# Nanobody design against ribosome hibernation promoting factor

The target was ribosome hibernation promoting factor from Bdellovibrionota.

Target sequence: MTLNISFKHLDPTDAIKNYTSEKSEKLRKYFNGKTAISWNFTVEKANHIAHCHLIGNNMNYFGEATTTDLYASIDLAIDKIETQLRKHKEKIKNHHKQAKETNEEESS

Starting nanobody, numbered sequentially: EVQLVESGGGLVQPGRSLTLSCAASGFTVSSYVVGWYRQAPGKQRELVAAIINGQLFYADSVKGRFTISRDNAKNSIYLQMNSLRPEDTALYYCAAGGKYSHELYWGQGTQVTVSS

Predicted complex (target, then binder):
């Protein structure tokens, strides 16, 4: 897992970096290959925005949350991505009966 | 219609360089996550390099040797491969993903073979 964290309008701290890294590790169990995770944090007035985008072997996922507490925003963004990953895991499981899905994809 | 067309592969000796190109149509490369993947015979397709929100990502096996870049005017993505090794031999794919789609779009691939 490769993790990049960008800060805008707030000072980076080891506490935020460590928390973000620890929470991002929760996503590892959904992947069996290398992943890239991009976090962008910003503050606009009282709003603490956490934006996360990840790309895996065949998929990409996006989660964003805004609260008055950056740590809460990180937790919510992770939850949104986890929900998407669980839905995709269930979808992939159901598609085992459709062996031809990986041969050719229809556009859009 | 989203299309990705790779080019620039070939047979090269170890230690040499190649530049792969990916021409995109049906979307703007600056608006998508874009990357390069490779698949060697008998192996899983693996992420080699990506651009996500302006941030560059590289697999450990290619760091310092490969460079991903994007040309928004030509709507194209590139992979500069330096100091090539026999283990870099693979079919290389350009990939793109939008904000609202979990599935990646793929090109047809371009073969890179590194051997004496």
């Amino acid at each position: 897992m490769t993790l990049n964290i960008s800060f805008k309008h707030l000072d980076p701290t080891d506490a935020i970096k460590n928390y973000t890294s620890e929470k991002s590790e929760k996503l590892r169990k959904y992947f069996n290959g290398k992943t890239a995770i991009s976090w962008n944090f910003t503050v606009e007035k009282a709003n603490h925005i956490a934006h996360c985008h990840l790309i895996g072997n065949n998929m990409n996922y996006f989660g964003e949350a805004t609260t008055t507490d950056l740590y809460a925003s990180i937790d919510l963004a992770i939850d949104k991505i986890e929900t998407q990953l669980r839905k995709h895991k269930e979808k992939i499981k159901n598609h085992h009966k459709q062996a031809k899905e990986t041969n050719e994809e229809e556009s859009s | 219609e989203v299309q990705l067309v790779e080019s620039g592969g070939g047979l090269v000796q170890p230690g040499r360089s190649l530049t792969l190109s990916c021409a995109a149509s049906g979307f703007t490369v600056s608006s998508y996550v874009v990357g390069w993947y490779r698949q060697a015979p008998g192996k899983q397709r693996e992420l080699v390099a990506a651009i996500i929100n302006g941030q560059l990502f590289y697999a450990d096996s290619v760091k310092g040797r490969f460079t991903i870049s994007r040309d928004n005017a030509k709507n194209s993505i590139y992979l500069q491969m330096n100091s090539l090794r026999p283990e870099d031999t693979a079919l290389y794919y350009c990939a793109a993903g939008g904000k609202y789609s979990h599935e990646l779009y793929w090109g047809q691939g371009t073969q890179v073979t590194v051997s004496s």

All structures and binding outcomes here were predicted by computer, not measured.

## 1. H102→L/E103→M

With H102→L/E103→M in CDR3, predicted association with the target deteriorated. Binder H102 had hydrogen-bonded to target N60 and rested against target Y61 and Q84, while binder E103 lay against target M59. The mutant could not be placed reliably, and neither mutation could be blamed alone.

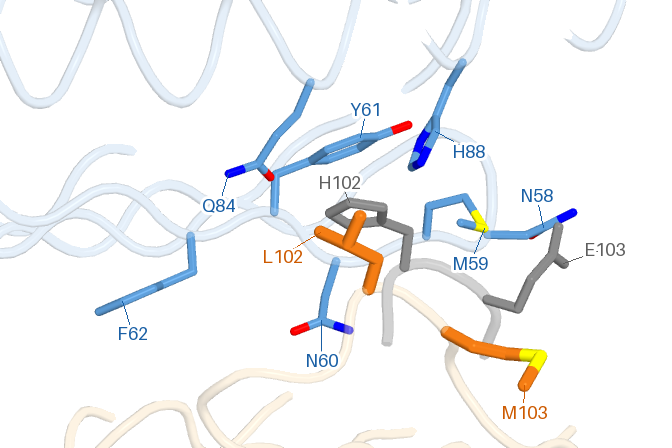
H102→L/E103→M, with old side chains gray, new ones orange and target residues, including M59, N60, Y61 and Q84, blue. Each close-up shows one of several predicted models, with close polar atoms joined by dashes; a bond that most other predictions lack is treated as absent in the text.

## 2. F57→V

Against the running best, still the starting design, F57→V in CDR2 was predicted to be worse. The ring had covered target strand residues T2, N4, A36, I37 and S38. Valine gave no dependable pose and was probably too small to span this patch.

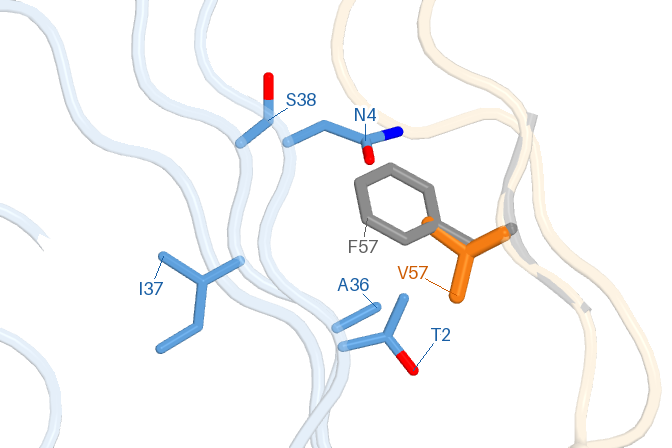
F57→V overlaid on the earlier pose, with target T2, N4, A36, I37 and S38.

## 3. V33→H

V33→H in CDR1 sharply lowered predicted affinity. Valine had sat against target H53 and I55. No convincing complex emerged, possibly because a larger, more polar ring did not fit there.

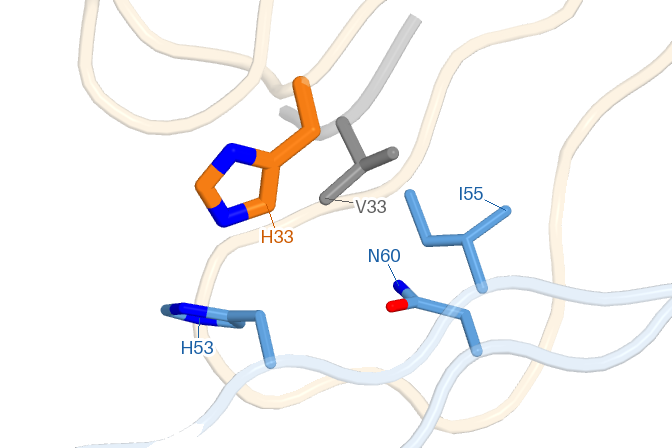
V33→H with target H53, I55 and N60.

## 4. F57→W/Y58→F

With F57→W/Y58→F in CDR2, modelled association seemed to hold, and the running best stayed unchanged. Tryptophan hydrogen-bonded to target T2 and lay against K34 and A36, giving up phenylalanine's contacts with target N4, I37 and S38. Binder position 58 made no lasting contact before or after.

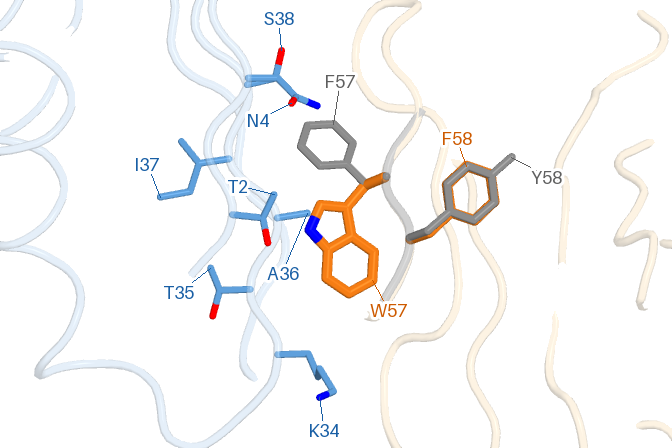
F57→W/Y58→F with target T2, N4 and K34 through S38.

## 5. F57→L

Compared with the running best, F57→L came out worse in prediction, with no reliable placement. Leucine is hydrophobic but lacks the flat ring that had covered the target strands. Together with valine and tryptophan, it suggested that this position needed a broad aromatic face.

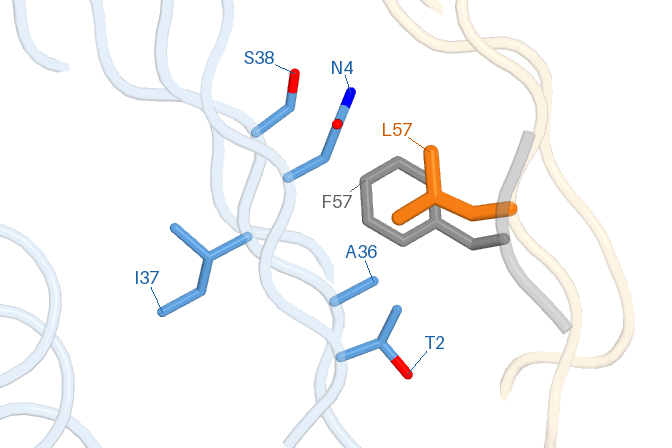
F57→L with target T2, N4, A36, I37 and S38.

## 6. G98→S

G98→S in CDR3 raised predicted affinity and was carried forward. Glycine and serine both only grazed target N60, so the contacts did not explain the gain. Serine may have helped by restricting the loop's flexibility.

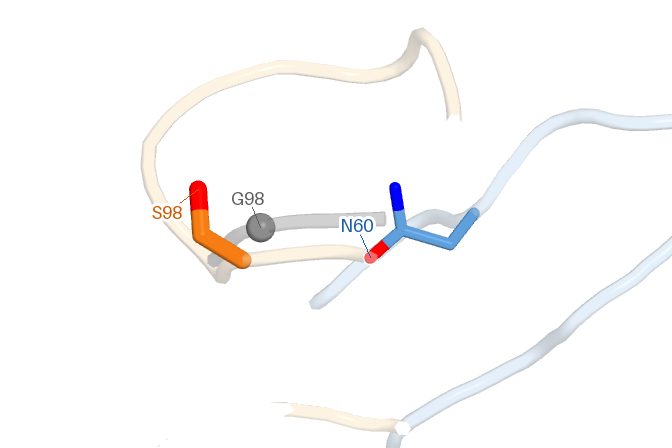
G98→S with target N60.

## 7. I52→Y

With I52→Y in CDR2, predicted association deteriorated badly. Isoleucine had nestled among target A36, S38, H53 and I55. The mutant had no trustworthy pose, suggesting that tyrosine was too bulky for that space.

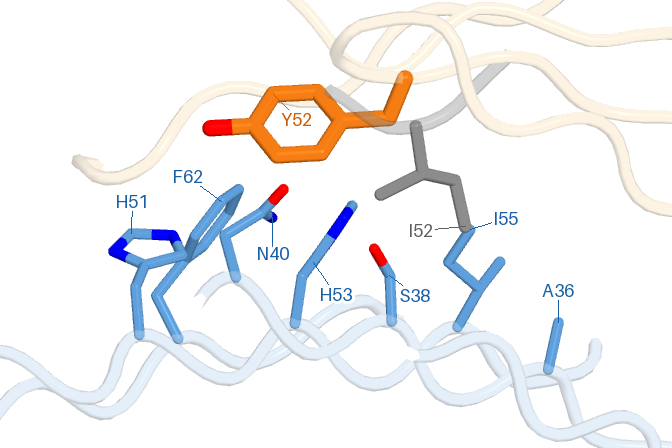
I52→Y with target residues including A36, S38, H53 and I55.

## 8. N53→S/H102→N

Against the running best, N53→S/H102→N was predicted to be better, and both mutations were kept. In CDR2, binder N53 had only brushed target S38, N40 and H53, whereas serine hydrogen-bonded to target H53. The backbone of binder I52 also gained a hydrogen bond to target S38.

In CDR3, asparagine preserved histidine's contacts with target N60 and Y61 and hydrogen-bonded to target Q84 instead of simply resting on it. Smaller polar groups may have fitted better at either site, but their effects were not separated.

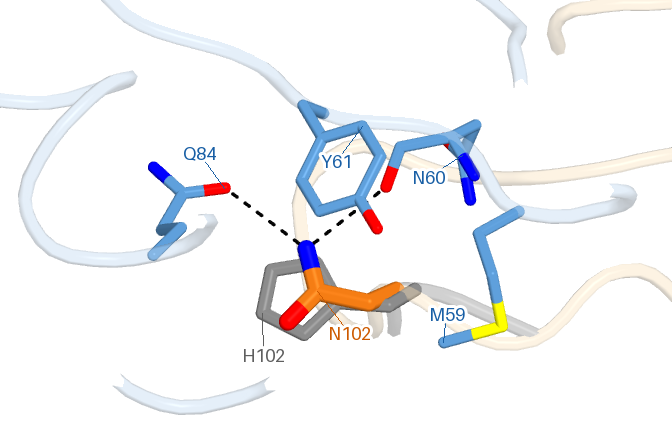
H102→N with target M59, N60, Y61 and Q84.

## 9. V33→A/Q55→N

V33→A/Q55→N increased computed affinity and became the running best. Alanine in CDR1 still touched target H53 but no longer reached I55. In CDR2, binder Q55 had hydrogen-bonded to target S38 and the backbone of I5 and W39. Asparagine bonded to target S6 and S38 and stayed against N4.

The backbone of binder S53 gained a hydrogen bond to target N40. One or both shorter side chains may have let CDR2 settle closer to the strands.

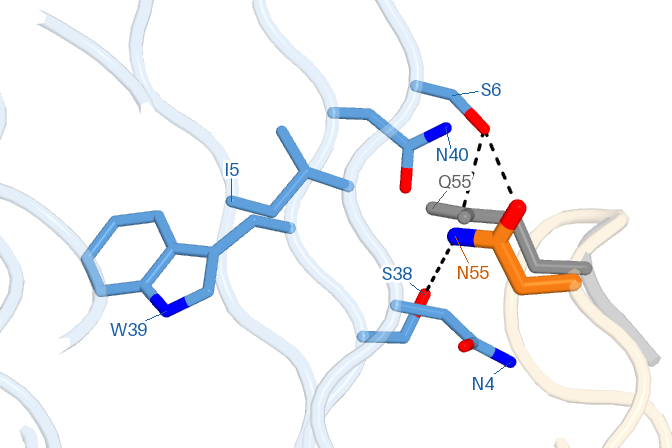
Q55→N with target N4, I5, S6, S38, W39 and N40.

## 10. N55→Q/L104→P

With N55→Q/L104→P, modelled association fell steeply. Glutamine kept the hydrogen bond to target S38 but lost contact with N4 and S6. In CDR3, leucine had lain along target N58, M59 and N60, of which proline reached only N60.

Hydrogen bonds from binder S53 to target H51 and from the binder N102 backbone to target N60 disappeared, although binder Y37 gained contacts with target G56 and N57. Proline may have distorted the loop, but the return to glutamine could also have contributed.

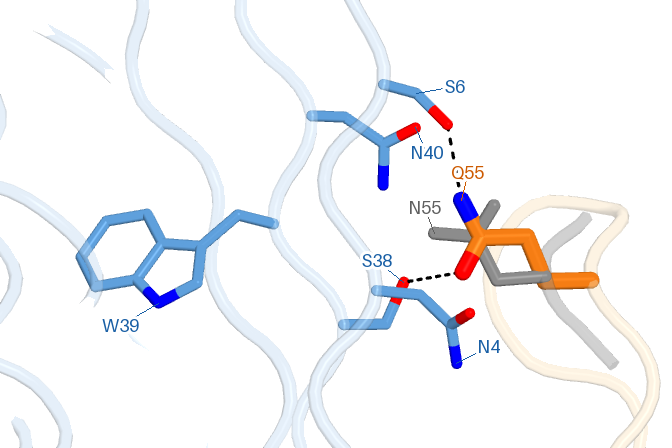
N55→Q with target N4, S6, S38, W39 and N40.

## 11. V34→L/S101→T

V34→L/S101→T was predicted to be better than the running best and replaced it. In CDR1, leucine just reached target I55, where valine had made no stable contact. In CDR3, threonine retained serine's backbone hydrogen bond to target N60.

Binder Y37 and N55 gained hydrogen bonds to the target backbone at G56 and W39, respectively, and binder F57 reached target L3. Binder S53 lost its bond to target H51, and the binder N102 backbone its bond to target N60. These scattered changes suggested an indirect adjustment of fit, attributable to neither mutation alone.

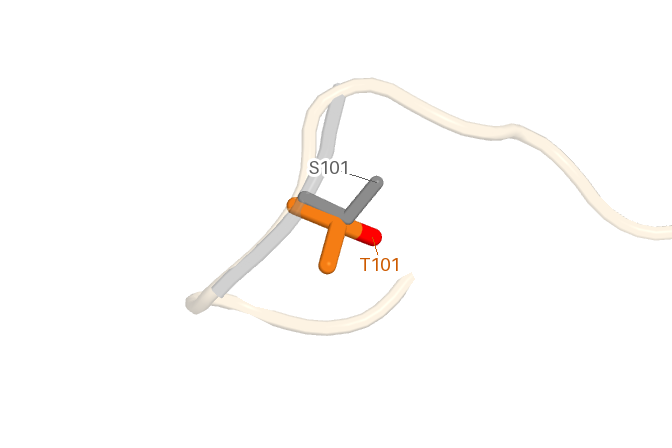
S101→T, with no target residue close enough to draw.

## 12. A59→F

A59→F in CDR2 raised predicted affinity and was retained. Alanine had scarcely touched target K34, while phenylalanine spread over target T2, K34, T35 and A36. In the framework, binder L47 gained contact with target I55, and binder D60 formed a salt bridge with target K34. The ring probably helped by burying nonpolar parts of the threonine, lysine and alanine side chains.

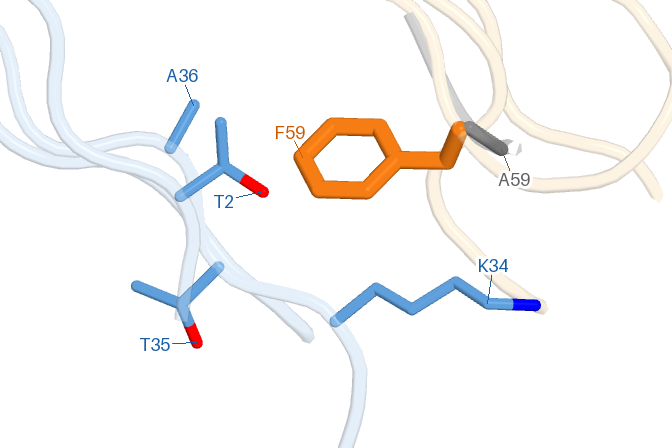
A59→F with target T2, K34, T35 and A36.

## 13. T101→V

With T101→V in CDR3, predicted association held about level, and threonine stayed. Both residues bonded to target N60 through their backbone, which suggested that the hydroxyl was dispensable. Shifts elsewhere apparently balanced out: for example, binder A33 gained contact with target I55 while binder L47 lost it.

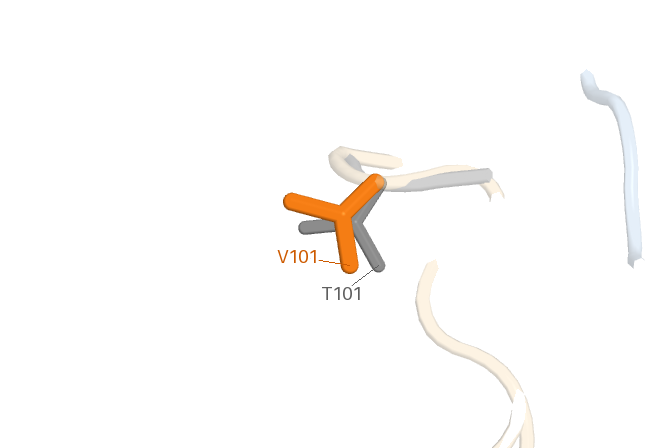
T101→V, with no target residue near enough to show.

## 14. G97→L

Relative to the running best, G97→L in CDR3 was computed to be worse. Glycine had lightly touched target H53 and N60, and leucine pressed against target I55 and N60. However, binder A33 lost target H53, binder N102 lost target Y61, and binder T101 lost its backbone bond to target N60. The added bulk seemed to displace its neighbours.

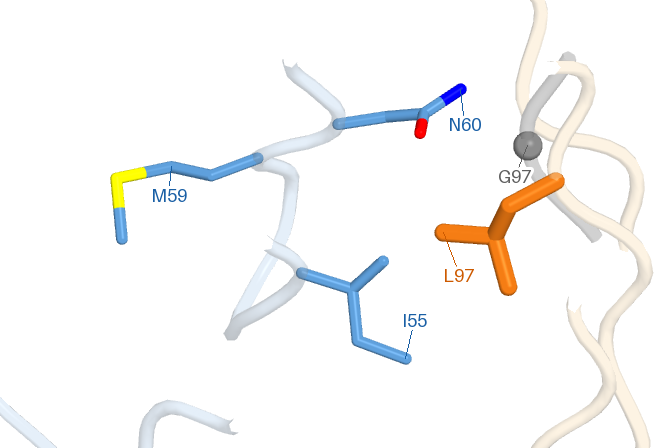
G97→L with target I55, M59 and N60.

## 15. N102→S

N102→S in CDR3 left predicted affinity about unchanged and was not adopted. Serine stayed against target Y61 but lacked asparagine's hydrogen bonds to target Q84 and the N60 backbone. Those bonds therefore appeared to add little net benefit, perhaps because water could replace them.

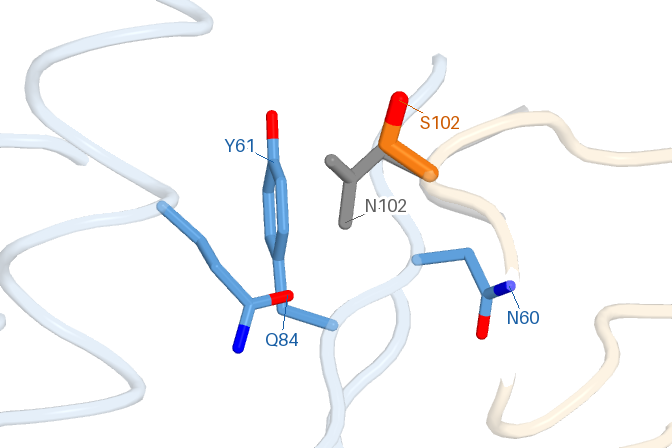
N102→S with target N60, Y61 and Q84.

## 16. F59→Y/G97→N

With F59→Y/G97→N, modelled association weakened greatly, and no credible pose remained. Binder F59 had covered target T2 and K34 through A36, while binder G97 had skimmed target H53 and N60. Burying a new hydroxyl in CDR2 or crowding CDR3 could each have been responsible.

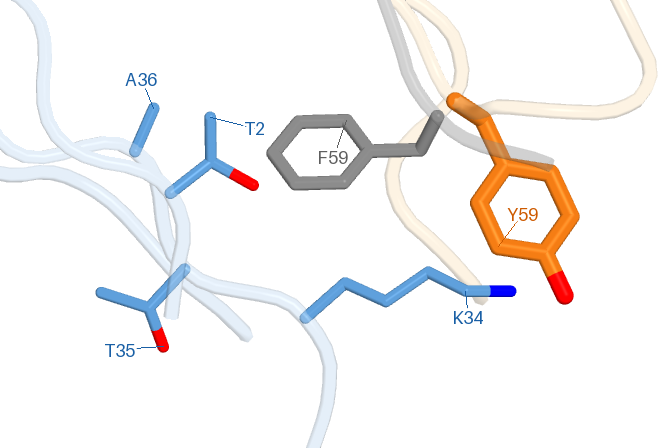
F59→Y overlaid on the earlier pose, with target T2, K34, T35 and A36.

## 17. N55→K/K99→I

N55→K/K99→I lowered predicted affinity. In CDR2, lysine still touched target N4 but lost asparagine's hydrogen bonds to target S6, S38 and W39. The backbones of binder I52, S53 and L56 also lost their bonds to target S38, N40 and N4, respectively.

In CDR3, isoleucine lay against target F62 as lysine had. The losses thus pointed toward binder position 55, though that mutation was not tested alone.

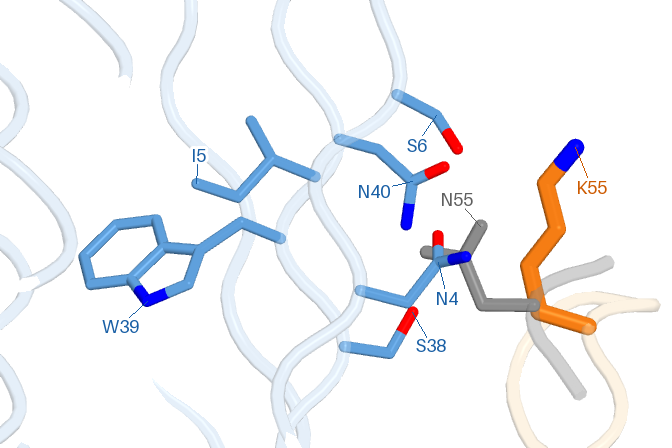
N55→K with target N4, I5, S6, S38, W39 and N40.

## Final design and what the predictions favored

Mutant 12 was the best overall and was predicted to bind far better than the start. It carried V33→A/V34→L/N53→S/Q55→N/A59→F/G98→S/S101→T/H102→N.

Final sequence: EVQLVESGGGLVQPGRSLTLSCAASGFTVSSYALGWYRQAPGKQRELVAAIISGNLFYFDSVKGRFTISRDNAKNSIYLQMNSLRPEDTALYYCAAGSKYTNELYWGQGTQVTVSS

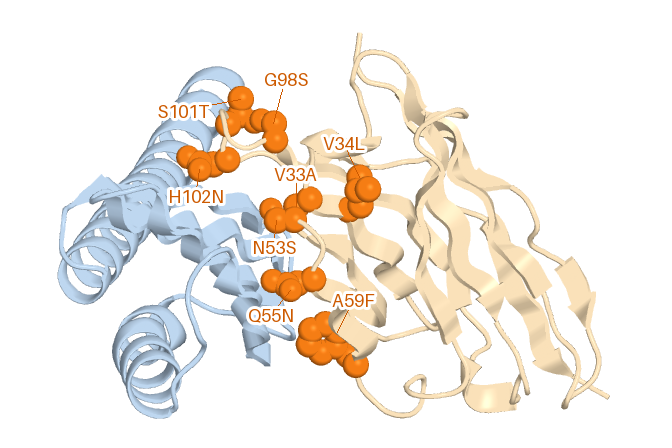
The final complex, with the target pale blue, the binder pale orange and side chains that differ from the start as orange spheres.

The predictions favored a CDR2 that combined nonpolar cover with hydrogen bonds along the target strands. That meant isoleucine at binder position 52, an aromatic ring at 57 and phenylalanine at 59. Short polar residues at binder 53 and 55, serine and asparagine, suited the area around target S6, S38 and N40, though each arrived with another mutation. In the binder framework, E46 and D60 formed salt bridges with target K34.

CDR3 held target N60 largely through backbone hydrogen bonds, with binder K99 on target F62 and binder L104 across target I55 and N58 through N60. Serine was favored over glycine at binder 98, while 101 accepted threonine or valine and 102 accepted asparagine or serine.

The predictions disfavored added bulk at binder 33, 52 and 97, near target H53 and I55, and aliphatic replacements at binder 57. In the binder, longer side chains at 55, tyrosine at 59, proline at 104 and hydrophobic residues at 102 and 103 were also suspect, but only on the evidence of paired mutations.